# Designing a minibinder against a Microbacterium DUF6984 protein

The target is a DUF6984 domain-containing protein from Microbacterium, possibly just one domain of it. The site is a patch of strands and neighboring loops that mixes hydrophobic and charged side chains.

Target sequence: MCAGRSREGFREIRAEEAALLERLLAREFPGSAELREQLRTITLAEIDADGSLRLSTRSSVRAAVGRRIPVEASYVDRDRVRVHLLLHVVDGYLDELEVLREDSGPIMSRPADQAELDFDQA

The starting binder, an 86-residue helical design: VSYSLEELAEAIEKKLEALKKAYEAYQNGDYEKFEEYFSQVDESDFEILEEAVEEAEKQGDERLARRLFSIALRFYFLLKAIKAAQ

Co-folded model of the target and the binder:
């Protein structure tokens, strides 16, 4: 019988990861305050080579977000290809930070190292 | 036809790999390989994927809708990169 792995592989958030998620959640939108509260008890697991993170909160505070990906941000990588950050919310809880590069090539500069992020209006 | 939306996602992810290889081939000037890989993907794949996102949303399966939307977005950006390169 295989044990469930939803908690296996999760670790404490690092300072740079917390800062990045705080930047993504700094804007006001429906549910944003609740998501910021969820961040206070977040743990995470690395899920791909691009640096995408599975998120798990111990908060019971559900966020009433208006869309399943309430935050989209991006930056230009060293070779001028854009990298996108998509914050997924499932059932009102932080679920994943997805990191993707537009051409699916390897990411050259980390999201956490970016001084500025471009936020999607929609 | 009894394919699940999850099986569709897996099938389309393989086509994403082909599209990436097509882009790499084009950037390297290997236009025969470009055509070989690019021919594995067509416009209807994107349309089917967009409909699948809507269906997952109707079913209330937010996790699947998120996965399908992410695949669609990657498809969109790769196609744009290929068009811009030509």
């Amino acid at each position: 019988m295989c044990a469930g792995r939803s908690r296996e592989g999760f670790r404490e958030i690092r300072a740079e990861e917390a800062a990045l998620l705080e930047r993504l959640l700094a804007r006001e939108f429906p549910g944003s305050a609740e998501l910021r509260e969820q961040l206070r008890t977040i743990t995470l697991a690395e899920i791909d080579a691009d640096g995408s993170l599975r998120l798990s909160t111990r908060s019971s505070v559900r966020a009433a977000v208006g869309r399943r990906i309430p935050v989209e941000a991006s930056y230009v990588d060293r070779d001028r290809v854009r990298v996108h950050l998509l914050l997924h919310v499932v059932d009102g809880y932080l679920d994943e930070l997805e990191v993707l590069r537009e051409d699916s090539g390897p990411i050259m500069s980390r999201p956490a190292d970016q001084a500025e992020l471009d936020f999607d209006q929609a | 036809v009894s394919y699940s939306l999850e099986e569709l996602a897996e099938a389309i992810e393989k086509k994403l790999e082909a599209l990436k290889k097509a882009y790499e081939a084009y950037q390297n000037g290997d236009y025969e390989k470009f055509e070989e890989y690019f021919s594995q993907v067509d416009e209807s794949d994107f349309e089917i994927l967009e409909e699948a996102v809507e269906e997952a949303e109707k079913q209330g399966d937010e996790r699947l809708a998120r996965r399908l939307f992410s695949i669609a977005l990657r498809f969109y950006f790769l196609l744009k990169a290929i068009k811009a390169a030509q």

Every structure and effect here comes from prediction, and none has been confirmed experimentally. Each trial is compared with the template, meaning the best design so far. Mutations always refer to the binder.

## Helix 1 and the supporting positions

Trial 1 makes Y23N, replacing a helix 1 tyrosine that rests against target Asp103. It ranks better and becomes the template. Asn23 only grazes Asp103, while binder Arg74 gains a salt bridge to target Asp48 and binder Lys20 loses its hydrogen bond to the target's Ser104 backbone. A small polar residue may suit this acidic loop better than a bulky ring.

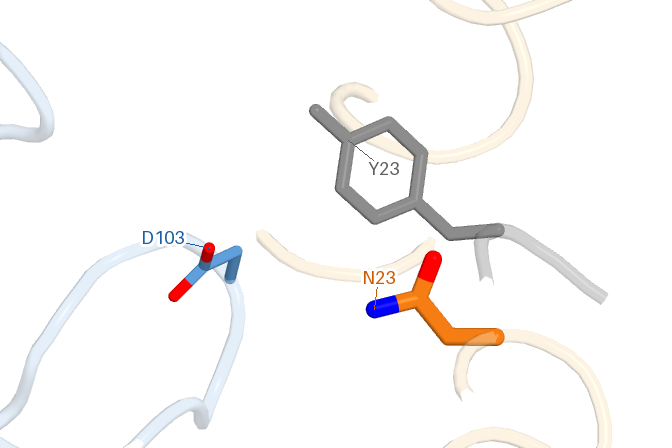
Y23N beside target Asp103, with the old side chain gray, the new one orange and target residues blue. Throughout, dashed lines are the polar contacts of just the one model drawn; the text counts only contacts that most of the models share.

Trial 2 combines Y26L, R66S and K80R. Only Arg66 has steady contacts: it lies on target His88 and Val90 and pairs with Asp95 and Glu96, but sits near the positive Arg54. The variant ranks far better, and all three mutations carry forward. Ser66 hydrogen-bonds to target His88, Arg80 pairs with target Glu102, and Leu26 has no steady partner. Binder Glu62 and Ala65 now touch target Val90 and Arg68, respectively, so the smaller serine may let helix 4 settle closer, though its effect is not isolated.

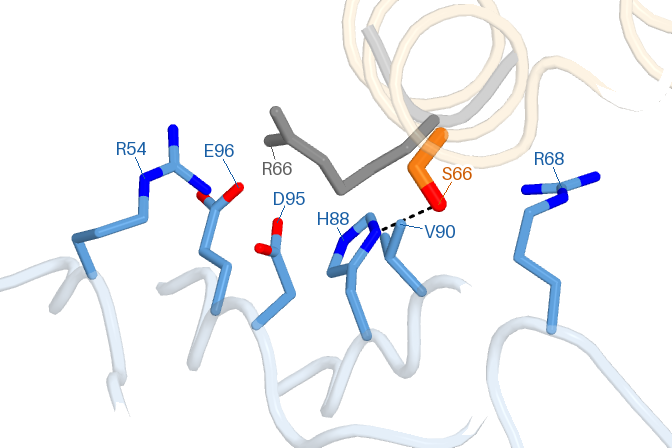
R66S among target Arg54, Arg68, His88, Val90, Asp95 and Glu96.

Trial 3 tries A52G at a helix 3 alanine with no steady target contact. The ranking is essentially unchanged, and the template keeps alanine. Glycine makes no steady contact either, which probably explains the indifference.

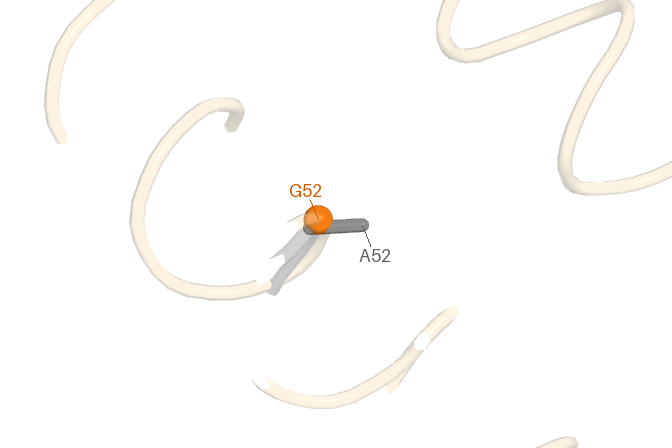
A52G, with no target residue close enough to draw.

Trial 4 brings I12M, Q27K, F46L and L64M, all at positions without steady target contacts. The set is computed to be favorable and joins the template. Only Lys27 reaches the target, pairing with Asp103 despite the nearby Arg101. That salt bridge is a plausible cause, but the other mutations could help through the binder's own packing.

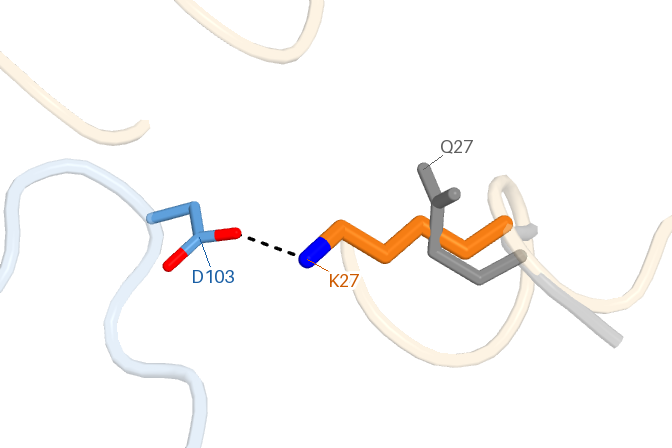
Q27K and target Asp103.

## Helix 4 across the strands

Trial 5 makes K20M, S66T, R74P and R80K. Lys20 touches target Ser104, Ser66 bonds to His88, and Arg80 pairs with Glu102. Arg74 pairs with target Glu98, hydrogen-bonds to the Val99 backbone and lies on Leu100. This ranks far worse. Pro74 keeps only the Leu100 contact, Thr66 moves its hydrogen bond to target Arg68, and Met20 and Lys80 contribute little contact. Proline is the leading suspect, since it drops arginine's polar interactions and tends to disrupt helices.

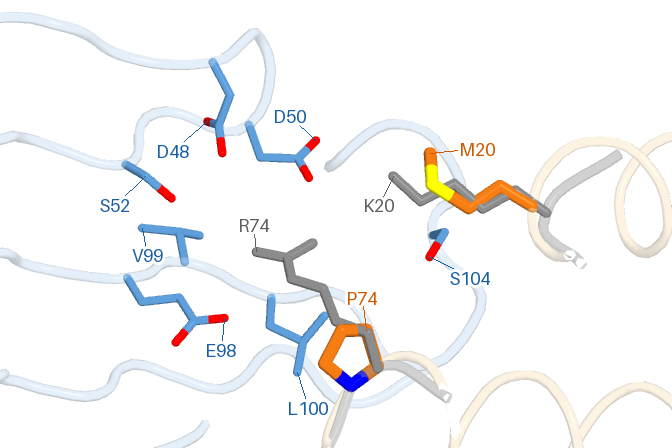
R74P and K20M near target Glu98, Val99, Leu100 and Ser104.

Trial 6 applies S66R, R74N and F77N. Besides the partners of Ser66 and Arg74, this involves target His84, Leu100 and Glu102, which Phe77 covers. The combination is computed to be strongly unfavorable, with no reliable binding pose. Changing both neighbors of target Leu100 to asparagine probably removes too much nonpolar contact.

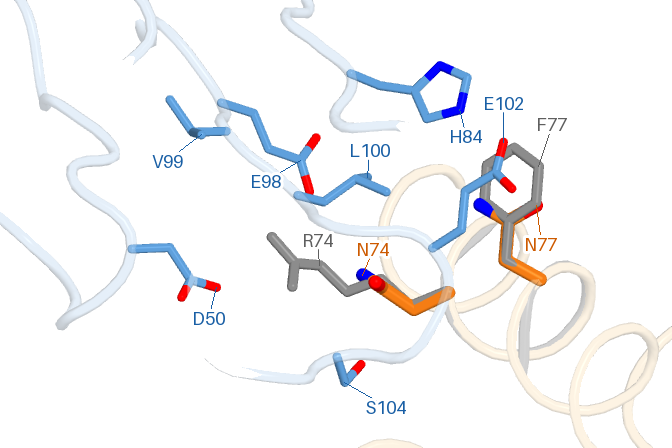
R74N and F77N laid onto the template's pose, near target His84, Glu98, Leu100 and Glu102.

In trial 7 the mutations are E57Y, A65Y and L78A. Glu57 pairs with target Arg68, Ala65 touches that same arginine, and Leu78 lies against Asp103 and Ser104. The design ranks far worse, and its pose shifts. Tyr65 still meets Arg68, but Tyr57 has no steady partner and Ala78 only brushes Glu102. Losing support on both sides of the site may be responsible.

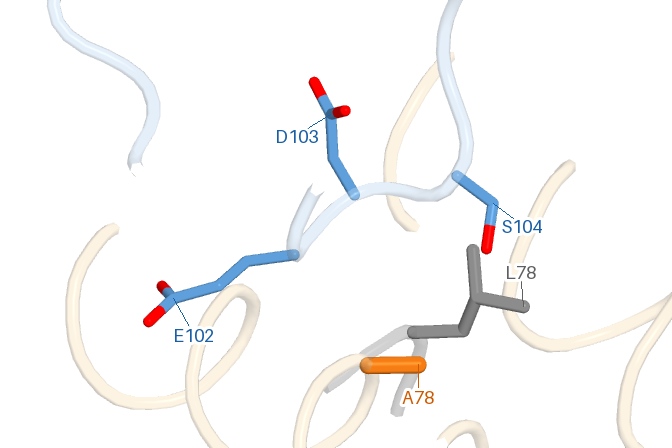
L78A beside target Glu102, Asp103 and Ser104.

Trial 8 introduces N23W, E57K, R63Y and L78K. In this template Asn23 hydrogen-bonds to the target's Asp103 backbone, and Arg63 pairs with Asp95 near Arg54. Glu57 and Leu78 have the partners just described. The result is strongly unfavorable. The binder shifts, Tyr63 moves onto target Arg67 and Arg68, and Trp23 and Lys78 meet Ser104. These new contacts apparently cannot replace the lost salt bridges to target Arg68, Asp95 and Asp103.

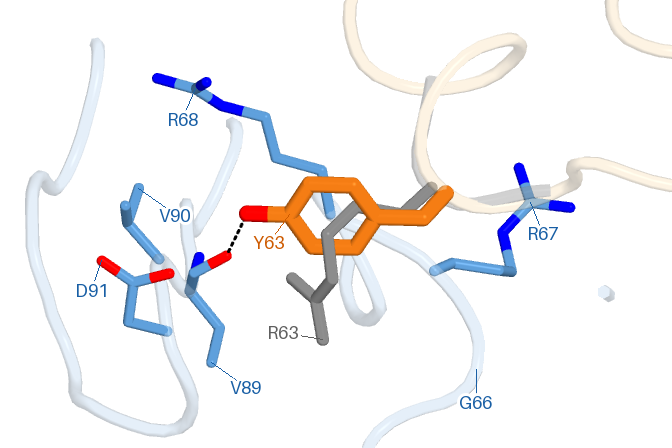
R63Y near target Arg67, Arg68 and Val89, with the old binder laid onto the new pose.

Trial 9 makes F77T alone, replacing the ring over target His84, Leu100 and Glu102. It ranks far worse, and the model cannot place the binder with confidence. Threonine is presumably too short to cover this surface, which marks Phe77 as a likely anchor.

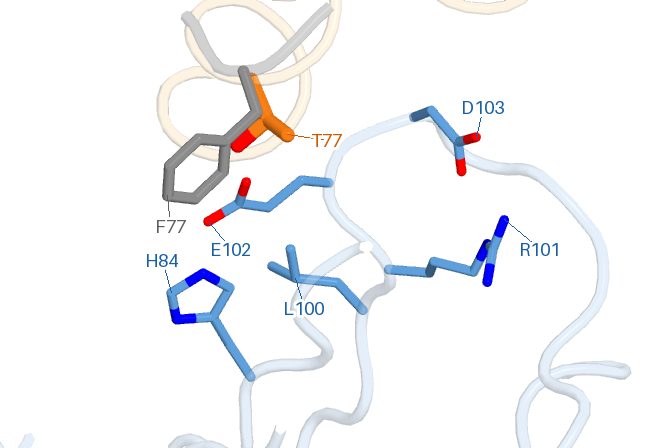
F77T laid onto the template's pose, by target His84, Leu100 and Glu102.

Trial 10 is R74N alone, at the arginine touching target Glu98, Val99 and Leu100. The mutation is computed to be unfavorable. Asn74 still touches Leu100 but loses the salt bridge and the backbone hydrogen bond, so both length and charge appear useful here.

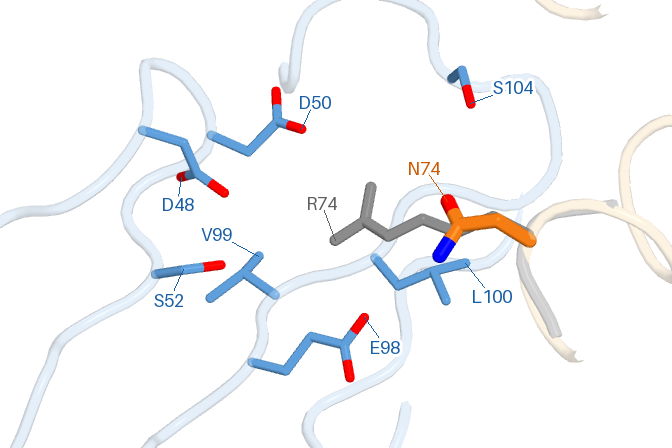
R74N near target Asp48, Glu98, Val99 and Leu100.

Trial 11 groups R63N, S66K, F69S and R74W. The old residues contact target Asp95, His88, Ile69 and Glu98 through Leu100, respectively. It ranks far worse, leaving no dependable pose. Serine would give up much of Phe69's hydrophobic surface, and tryptophan cannot pair with a carboxylate as arginine does, but the blame cannot be divided.

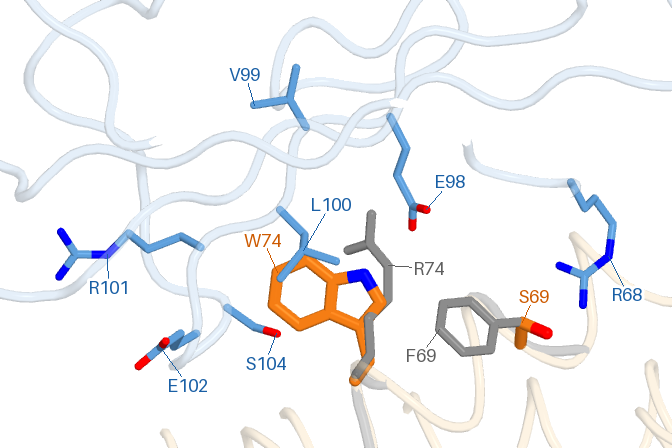
R74W and F69S laid onto the template's pose, near target Arg68, Glu98 and Leu100.

Trial 12 makes S70N, L73I and L78G. Ser70 hydrogen-bonds to target Glu98, Leu73 nestles against Leu86 and Leu100, and Leu78 meets the Asp103 loop. Together they are computed to be strongly unfavorable. Asn70 switches to target Glu96, while Ile73 and Gly78 only skim the surface. The central fit seems to loosen, and glycine may also weaken the helix.

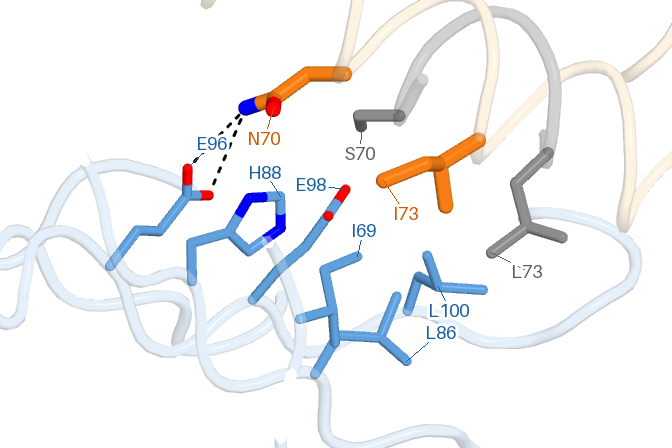
L73I and S70N among target Ile69, Leu86, His88, Glu96, Glu98 and Leu100.

## The two ends of helix 4

Trial 13 tests A65Y, L78N and R80K, at residues touching target Arg68, the Asp103 loop and Glu102, respectively. It ranks about level, so the template stays. Tyr65 lies on Arg68, Asn78 hydrogen-bonds to Ser104, and Lys80 has no steady partner. Unless the effects cancel, these positions have some latitude, making A65Y and R80K less likely culprits in trials 7 and 5.

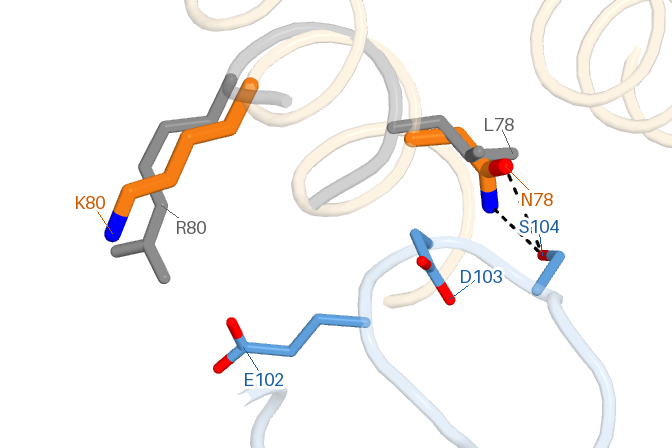
L78N and R80K beside target Glu102, Asp103 and Ser104.

Trial 14 combines K20H, S66E, S70Q and R74Y, changing the residues that meet target Ser104, His88 and the stretch from Glu98 to Leu100. The variant ranks far worse and has no trustworthy pose. Adding a negative charge and removing positive ones probably suits this acid-rich surface poorly, and the larger residues at 66 and 70 may crowd it.

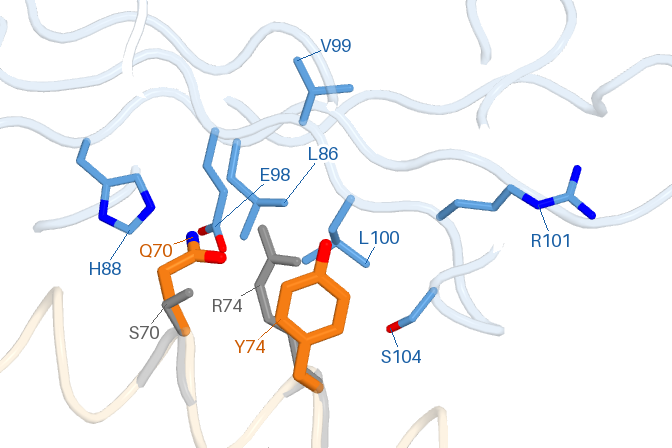
R74Y and S70Q laid onto the template's pose, near target His88, Glu98 and Leu100.

Trial 15 returns to the ring over target His84, Leu100 and Glu102 with F77Y. The effect is computed to be neutral, and phenylalanine stays. Tyr77 preserves the packing and adds a hydrogen bond to His84. Set beside F77T, this suggests the ring matters and the hydroxyl is optional.

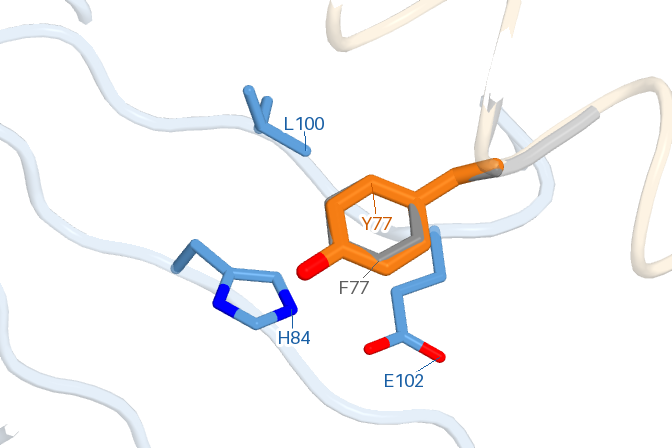
F77Y against target His84, Leu100 and Glu102.

Trial 16 makes R80M, at the arginine paired with target Glu102. The ranking holds steady, and the mutation is not kept. Met80 has no lasting contact, so the salt bridge looks dispensable. The gain in trial 2 therefore more likely came from R66S or Y26L.

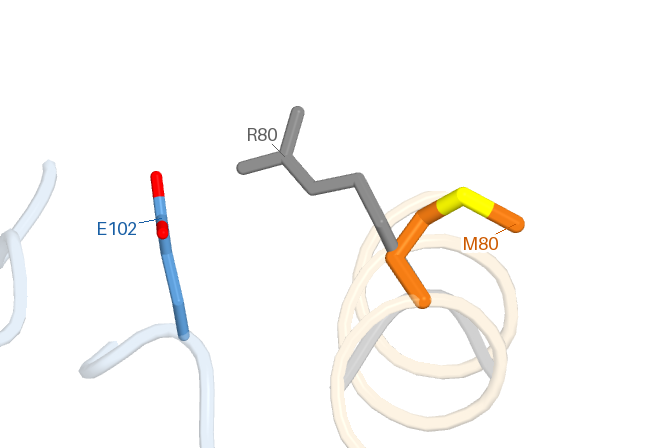
R80M beside target Glu102.

## The strand face and the Asp91 loop

Trial 17 applies E62Q, L73H and L78Q. Glu62 touches target Val90 and hydrogen-bonds to the Asp91 backbone, despite their like charges. Leu73 covers target Leu86 and Leu100, and Leu78 meets the Asp103 loop. The set is computed to be strongly unfavorable. Gln62 bonds to target Arg68 instead, His73 leaves Leu86 and bonds to Glu98, and Gln78 makes only glancing contact. A polar residue on the leucine patch is a plausible cause, though not an isolated one.

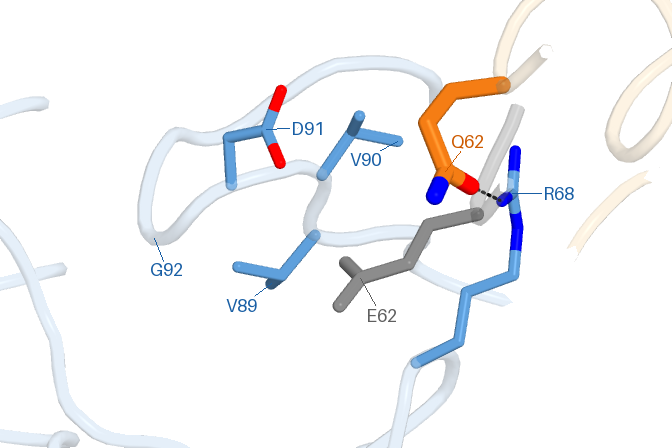
E62Q near target Arg68, Val90 and Asp91.

Trial 18 changes only the serine bonded to target Glu98, with S70H. It ranks far worse. His70 presses against target Glu96 and Glu98 and bonds to Glu96, while binder Asn23, Glu62 and Arg63 lose polar contacts. Such distant losses suggest that the larger side chain disturbs how the whole binder sits.

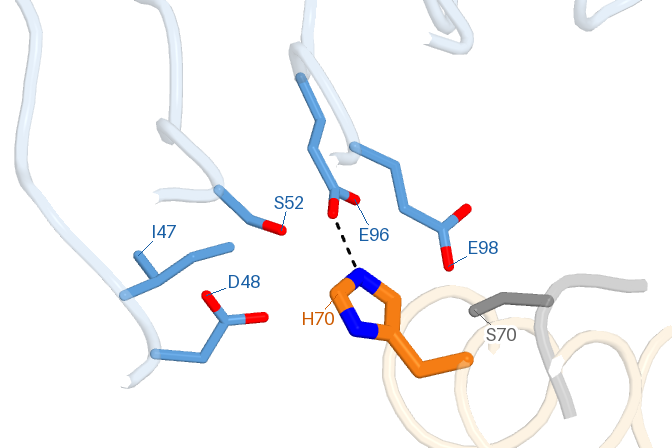
S70H near target Glu96 and Glu98.

Trial 19 makes R63L, A65G and L73M, at residues contacting target Asp95, Arg68 and the Leu86 and Leu100 patch, respectively. The outcome is strongly unfavorable, with no reliable pose to inspect. The missing charge, a more flexible helix and altered hydrophobic packing could each contribute.

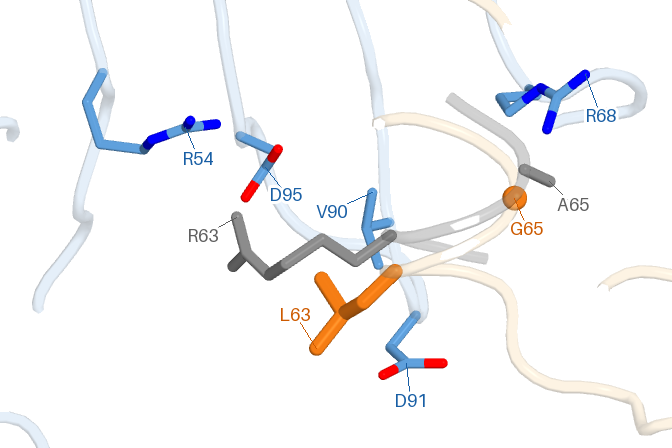
R63L and A65G laid out near target Arg54, Arg68, Val90, Asp91 and Asp95.

## What this target wants

The best design is the template from trial 4, carrying I12M, Y23N, Y26L, Q27K, F46L, L64M, R66S and K80R. It ranks far better than the start, with a confidently predicted interface.

Its sequence: VSYSLEELAEAMEKKLEALKKANEALKNGDYEKFEEYFSQVDESDLEILEEAVEEAEKQGDERMASRLFSIALRFYFLLRAIKAAQ

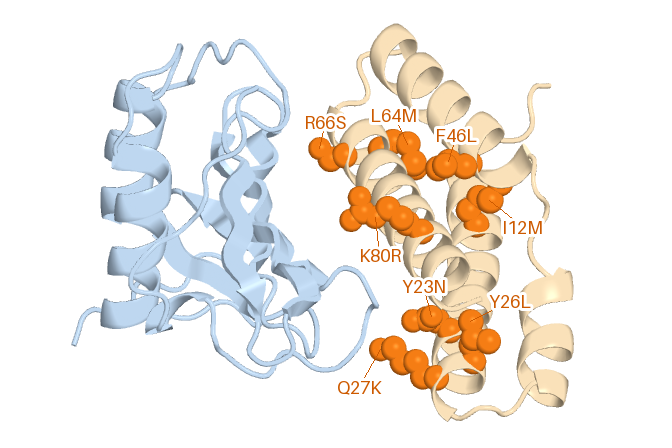
The final complex, with the target pale blue, the binder pale orange and side chains that differ from the start as orange spheres.

The predictions favor helix 4 as the main contact. Single mutations give the clearest guidance: an aromatic ring at binder position 77 over target His84 and Leu100, a long positive arginine at 74 reaching target Glu98, and a small serine at 70 bonding to that same glutamate.

Grouped mutations give weaker support for binder Ser66 at target His88, Leu73 on target Leu86 and Leu100, and Phe69 on target Ile69. Around the rim, the favored design places binder Asn23 and Lys27 by target Asp103, Glu57 by target Arg68, and Arg63 by target Asp95. Binder positions 52, 65 and 80 appear more forgiving, and 78 may accept asparagine.

The predictions argue against shrinking the ring at 77, adding bulk at 70 or giving up arginine at 74. Proline or glycine within helix 4 also looks risky, although each was tried only alongside other mutations.